The target is an Asp23/Gls24 family envelope stress response protein from Candidatus Bipolaricaulota. Its binding site combines one face of a helix, the edge of a neighbouring beta strand and the residues around them.

Target sequence: MARDEELIGESPEEGQISISRDVIATIAGLAAVDVAGVAPPRGGTMPRGEAVRRLVEVELSEGRVRLALKVGVLYGHAVQEVAQALQTRVKAEVEKMTALPVDEVNVEVVRVVFPEEGRRKGRSS

The starting design is a 73-residue minibinder: MSDEEVLRLILEMFAPHAGLVVRLDPALAELQVPIAMTLESDSGRRFRAEARRVPVGEPNLYRNPLTVEEEPQ

Modelled complex:
Amino acid sequence: MARDEELIGESPEEGQISISRDVIATIAGLAAVDVAGVAPPRGGTMPRGEAVRRLVEVELSEGRVRLALKVGVLYGHAVQEVAQALQTRVKAEVEKMTALPVDEVNVEVVRVVFPEEGRRKGRSS
Amino acid sequence: MSDEEVLRLILEMFAPHAGLVVRLDPALAELQVPIAMTLESDSGRRFRAEARRVPVGEPNLYRNPLTVEEEPQ
């Protein structure tokens, strides 16, 4: 009776529906970029559209999702508050849109962004 | 940033909750994964902080001990 294949989001009467890791990463990334205090992990602007997938690594095994996020955080925000908001929002959104259980949302902060970082040089006018 | 500035920043960004008892959203109680922050200084040294979630015996309350270490090369 054990299933070693990860048949995801389907019932026999409705056929098989497969959800790719890229779709999961996009859902997770879109949720992540909307969390207060989240900043780009590298210089430049926050990724948008499908580029948000670059914030997210997805492990999908036996219909279970484990996510890892690499983000920056704006100075003035508490890391624990931002990380908990990320975990809450990303887990909720992925589970809502895919019906797949999310077992982990790992958050690693790799950068702190200060409010005036982008304007200390290179400004026209 | 110098090594000292990186370490100070890490401690500052965790300070509101480090070592304190906090309330965790019940939906996250099953996600017992540390929160991590890794920053690199101008010297090339990397410093990593981890905040773990340690239950305190009451529903949805956790202590968040913080460790800060230089990553090995």

The binder's first helix lies against target Y75 and V79, while its second strand pairs with the target's backbone at V107 and V109. Each variant is built on the best design so far, the current lead. All structures and outcomes here are computed predictions, with no experimental check.

What happens with F14K in the binder's first helix and M37W in its second strand? Predicted binding is far weaker than for the starting design. Both original side chains rest on target V79, with F14 also reaching target Q80 and M37 target V109. A charge and a bulky ring may both suit this greasy patch poorly, but the variant has no reliable modelled pose to confirm that.

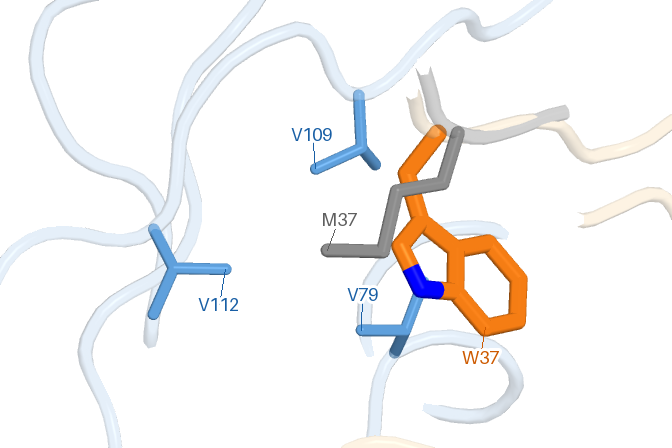
M37W beside target V79, V109 and V112, with the old side chain in gray, the new one in orange and target residues in blue. Only one of the repeated predictions is pictured each time, with dashes for its possible hydrogen bonds; the text counts only contacts that most of the models share.

How does L39R, further along the second strand, fare? This variant is predicted to bind far more weakly. The leucine lies against target R111 and V112, so arginine plausibly costs a hydrophobic contact and brings two positive charges together. The binder can no longer be placed with confidence.

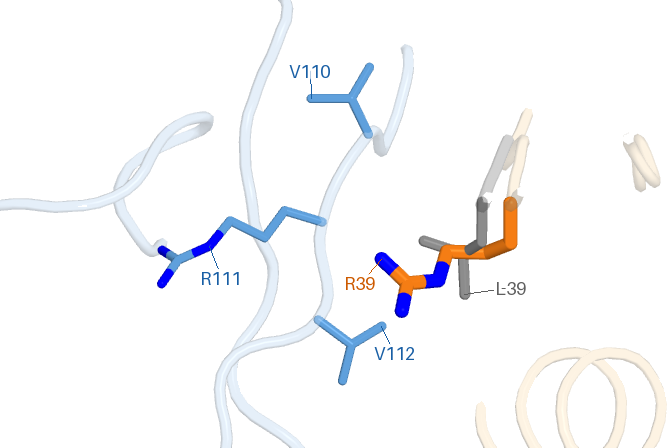
L39R with target V110, R111 and V112.

What about V33G in a loop, together with N64W in the fourth strand? Predicted affinity is higher, and this becomes the current lead. Glycine gives up valine's packing against target E104 and N106, only grazing the latter, while tryptophan meets target Q80 as asparagine did. Binder F14 also loses contact with target Q80, and binder R53 its hydrogen bond to target Q87. The contacts do not explain the gain.

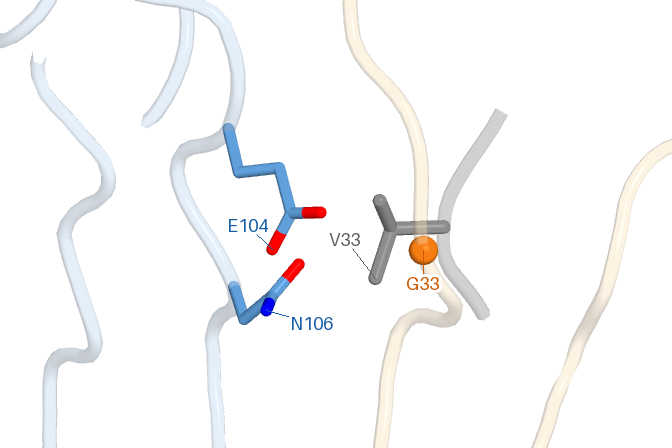
V33G next to target E104 and N106.

What does F14M do in the first helix? It is inferior to the current lead by the score. Methionine keeps the contact with target V79 and adds packing and a backbone hydrogen bond to target Q80. However, binder I35 and W64 lose that glutamine, and binder P16 loses target A78. The rigid aromatic ring may seat its neighbours better.

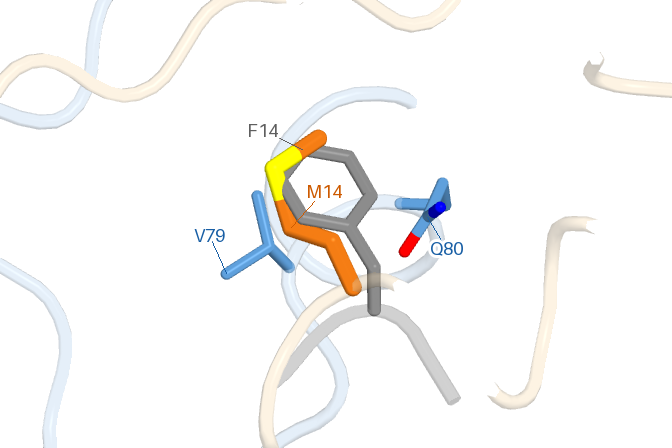
F14M with target V79 and Q80.

How do the loop mutations H17S and Q32A work together? Predicted binding is much weaker. Histidine spans target Q80 and E81, whereas the shorter serine reaches only Q80. Alanine settles against target E104, replacing faint contacts with target D103 and N106, and binder L31 loses target D103 and V105. Either mutation could be responsible.

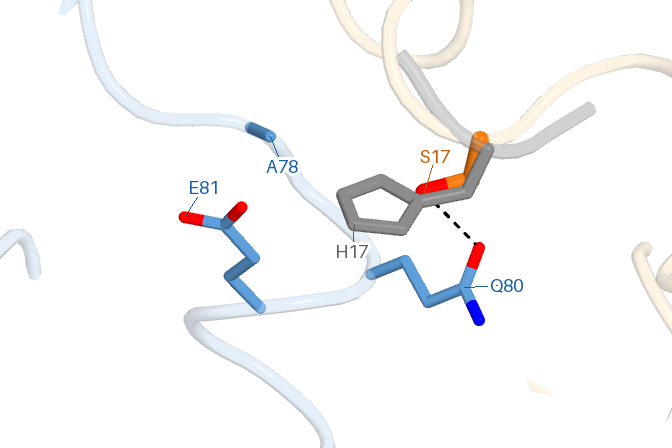
H17S near target A78, Q80 and E81.

What comes of P34R and E71V, also in loops? The variant is predicted to bind more tightly and takes over as the current lead. Proline only brushes target V107, but arginine packs against target N106 and makes backbone hydrogen bonds to both. Binder Q32 also gains a backbone bond to target V105. Proline has no backbone NH to donate, so replacing it plausibly extends the strand pairing. Position 71 has no stable target contact before or after, though its contribution cannot be separated.

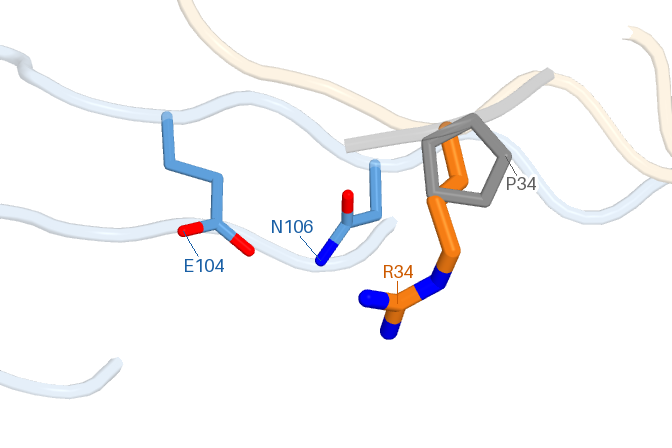
P34R alongside target E104 and N106.

What if M13V in the first helix is combined with M37D in the second strand? Predicted affinity is far lower, and no dependable pose emerges. M13 nestles among target V73, Y75, V79 and V112, and M37 covers target V79 and V109. Valine probably lacks methionine's reach, while aspartate would bury a charge among nonpolar side chains.

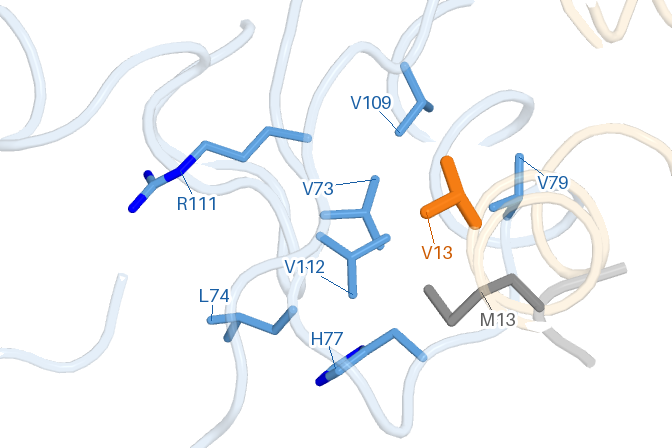
M13V laid onto the earlier design's pose, among target V73, L74, H77, V79, V109, R111 and V112.

How does the loop mutation Q32A behave alone? Predicted binding is essentially unchanged, and the current lead keeps glutamine. Both residues lie against target E104 and form backbone hydrogen bonds with target D103 and V105, suggesting that the main chain does most of the work here.

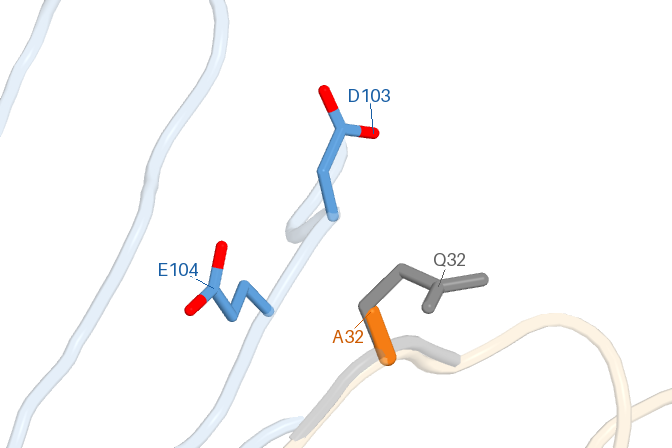
Q32A with target D103 and E104.

What is the effect of L28N in the second helix plus R48N in the third strand? The pair is far inferior by the score. Leucine covers Q84, Q87 and T88 on the target helix, while asparagine retains only T88, albeit with a hydrogen bond. R48N removes a salt bridge to target E108, and binder L31 loses part of its packing. Both hydrophobic and electrostatic losses may contribute.

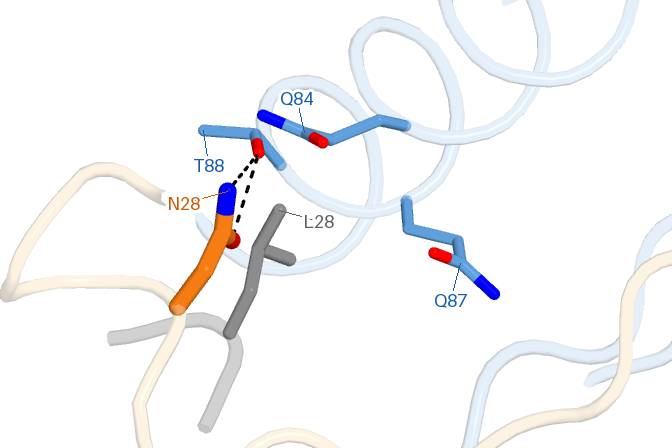
L28N facing target Q84, Q87 and T88.

Where do F14S in the first helix and H17Y in the following loop take the design? It is predicted to bind much more weakly. Tyrosine preserves histidine's contacts, including the hydrogen bond to target E81, and adds target A78. Serine, though, hardly reaches target V79, where phenylalanine packed. That loss looks the likelier cause, although neither mutation is tested alone.

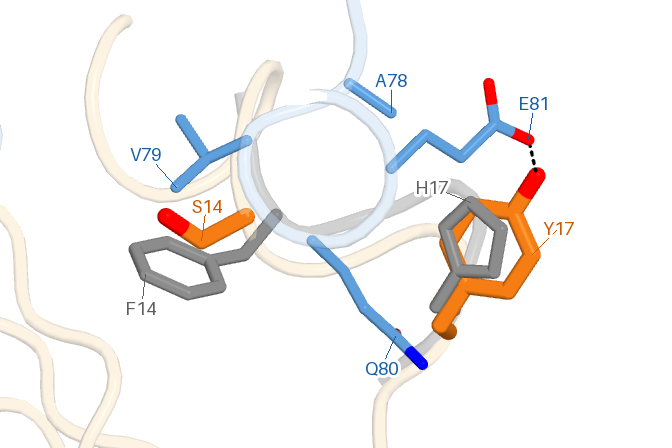
H17Y and F14S with target A78, V79, Q80 and E81.

And H17S by itself? Predicted affinity is lower. Serine still touches target Q80 but loses both the packing and the hydrogen bond with target E81. This loop position appears to need enough length to reach the glutamate.

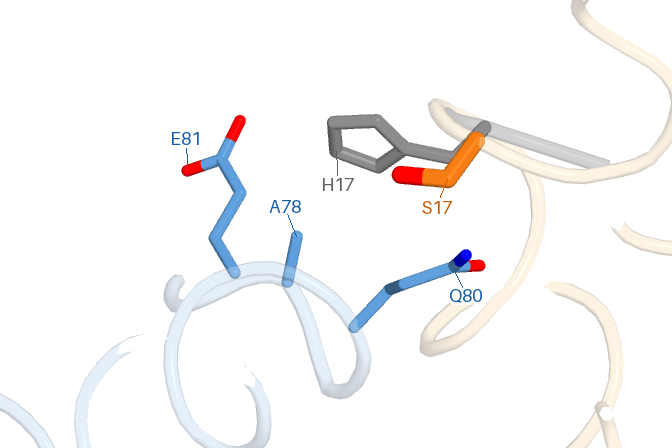
H17S beside target A78, Q80 and E81.

What follows from E12I in the first helix and L24R in a loop? Predicted binding is weaker. Isoleucine stays against target Y75 but cannot make glutamate's hydrogen bond to it. Leucine's light touch on target Q84 gives way to an arginine with no lasting contact. Binder F14 regains target Q80, apparently too little to compensate.

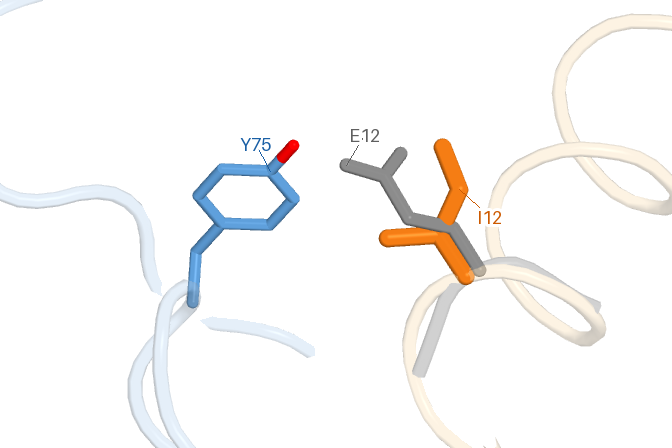
E12I against target Y75.

How does the binder respond to L31Y and Q32W, adjacent in a loop? Its predicted affinity is much lower. L31 fits between helix and strand, touching target Q87, K91 and V102 through V105, while tyrosine keeps only K91. Tryptophan lies against target Q84, and position 32's backbone bonds to target D103 and V105 disappear. Binder G33 now bonds to target Q87, suggesting that the large rings push the loop off the strand and toward the helix.

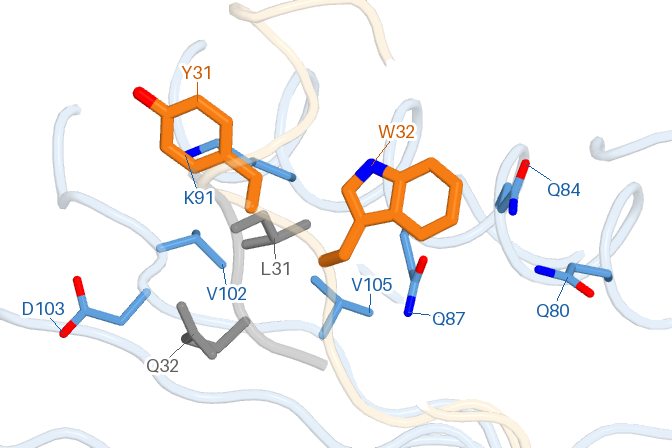
L31Y and Q32W among target Q80, Q84, Q87, K91, V102, D103 and V105.

What does W64T bring to the fourth strand? It is superior by the score and becomes the current lead. Threonine only skims target Q80, where tryptophan packed, but binder F14 and A51 both gain contact with that glutamine. A smaller side chain may let these neighbours settle closer.

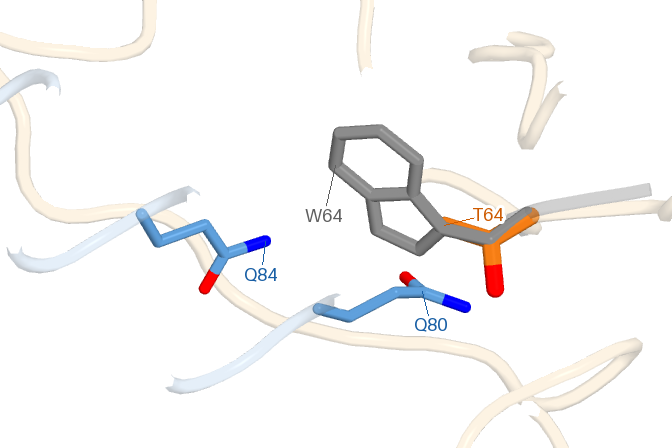
W64T near target Q80 and Q84.

How does F14M fare when joined by L28Q in the second helix? The variant is predicted to bind more weakly. Methionine keeps target V79 and trades packing on target Q80 for a backbone hydrogen bond. Glutamine retains just a trace of leucine's hold on the target helix, at Q84, and binder L31 loses target V102, D103 and E104. F14M was already unfavorable alone, so the share due to L28Q is uncertain.

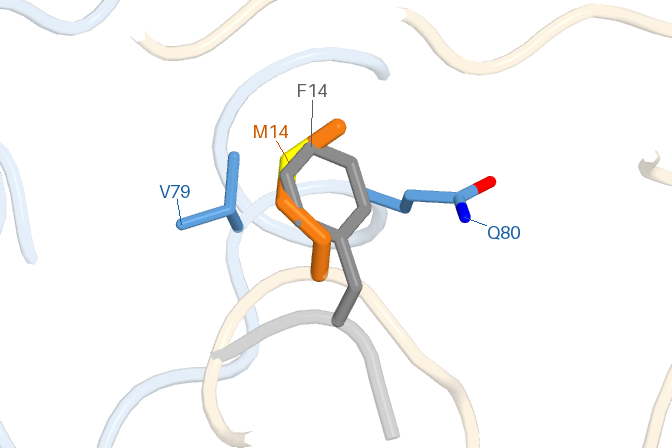
F14M next to target V79 and Q80.

What about pairing H17S with L28E? This variant is inferior by the score. Serine again loses target E81, and glutamate makes no persistent target contact. Binder L31 sheds contacts too, as in every variant with a polar residue at 28, hinting that L28 helps position that loop.

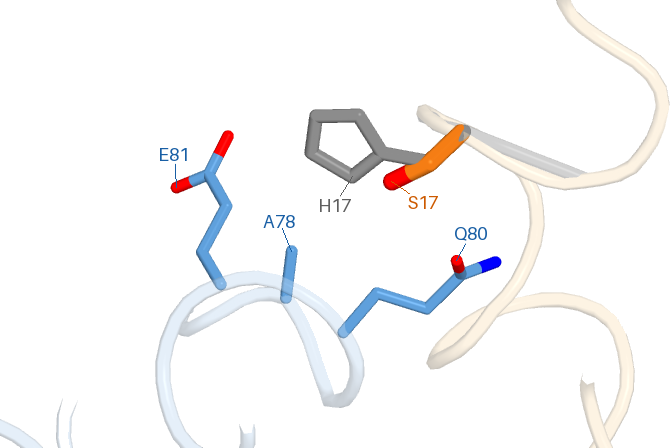
H17S with target A78, Q80 and E81.

What do A36V and M37P do within the second strand? Predicted binding is far weaker, with no trustworthy pose. A36 makes backbone hydrogen bonds to target V107 and V109, and M37 packs against target V79 and V109. Proline probably distorts the paired strand while removing methionine's packing, and valine may add crowding.

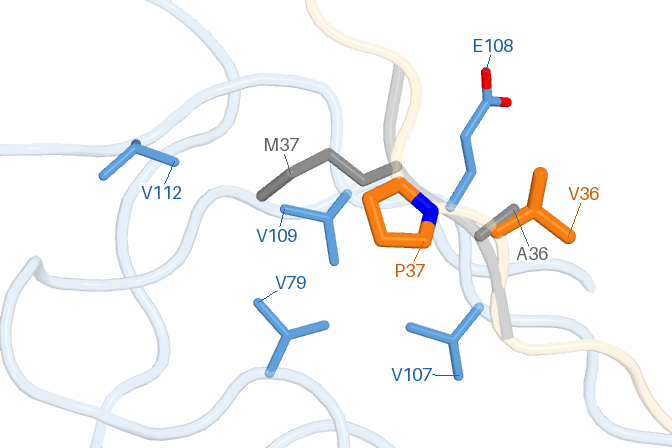
A36V and M37P with target V79, V107, E108, V109 and V112.

How does T38L, on the same strand, compare? Predicted affinity is about the same, so threonine stays. Leucine replaces a hydrogen bond to target E108 with packing against it, and the backbone bond to target V109 survives. The side chain seems to matter little provided the pairing holds.

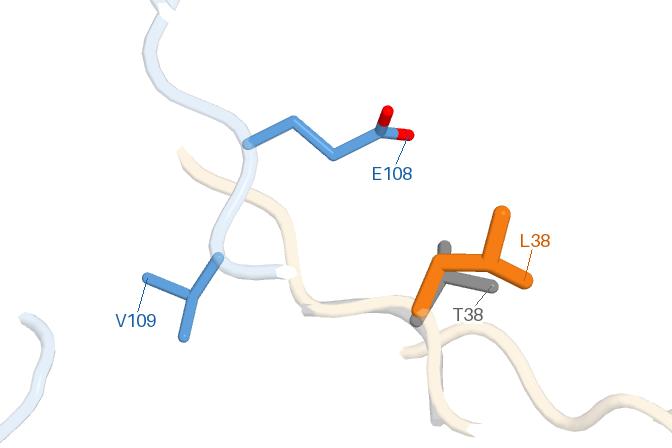
T38L beside target E108 and V109.

The best design overall carries V33G, P34R, N64T (by way of tryptophan) and E71V. It is predicted to bind far more tightly than the starting design, with a confidently modelled interface.

Final sequence: MSDEEVLRLILEMFAPHAGLVVRLDPALAELQGRIAMTLESDSGRRFRAEARRVPVGEPNLYRTPLTVEEVPQ

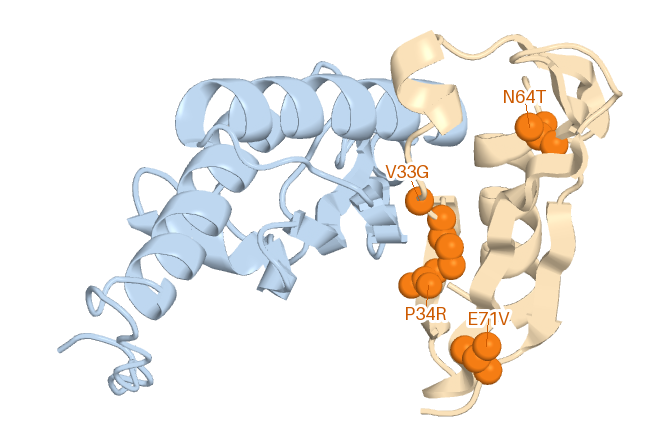
The final complex, with the target in pale blue, the binder in pale orange and side chains that differ from the start as orange spheres.

The predictions favor a binder that pairs its backbone along the target strand from D103 to V109, using binder positions 32, 34, 36 and 38. Side chains have some freedom at 32 and 38, but proline looks best avoided at 34 and 37.

They also favor well-fitted hydrophobic side chains on either side of that pairing. Binder L9, M13, F14, M37 and L39 cover the patch around target Y75, V79, V109 and V112, with long methionines preferred at 13 and 37 and an aromatic ring at 14. Binder L28 rests on the target helix, and L31 fills the space between helix and strand. Variants that put charged or polar residues at 14, 28, 37 or 39, or large rings at 31 and 32, all have lower predicted affinity, although most carry a second mutation.

Around the rim, the favored design keeps polar side chains long enough to reach their partners: binder E12 to target Y75, binder H17 to target E81 and binder R48 to target E108. At binder position 64, near target Q80, the predictions prefer a small threonine to a bulky tryptophan.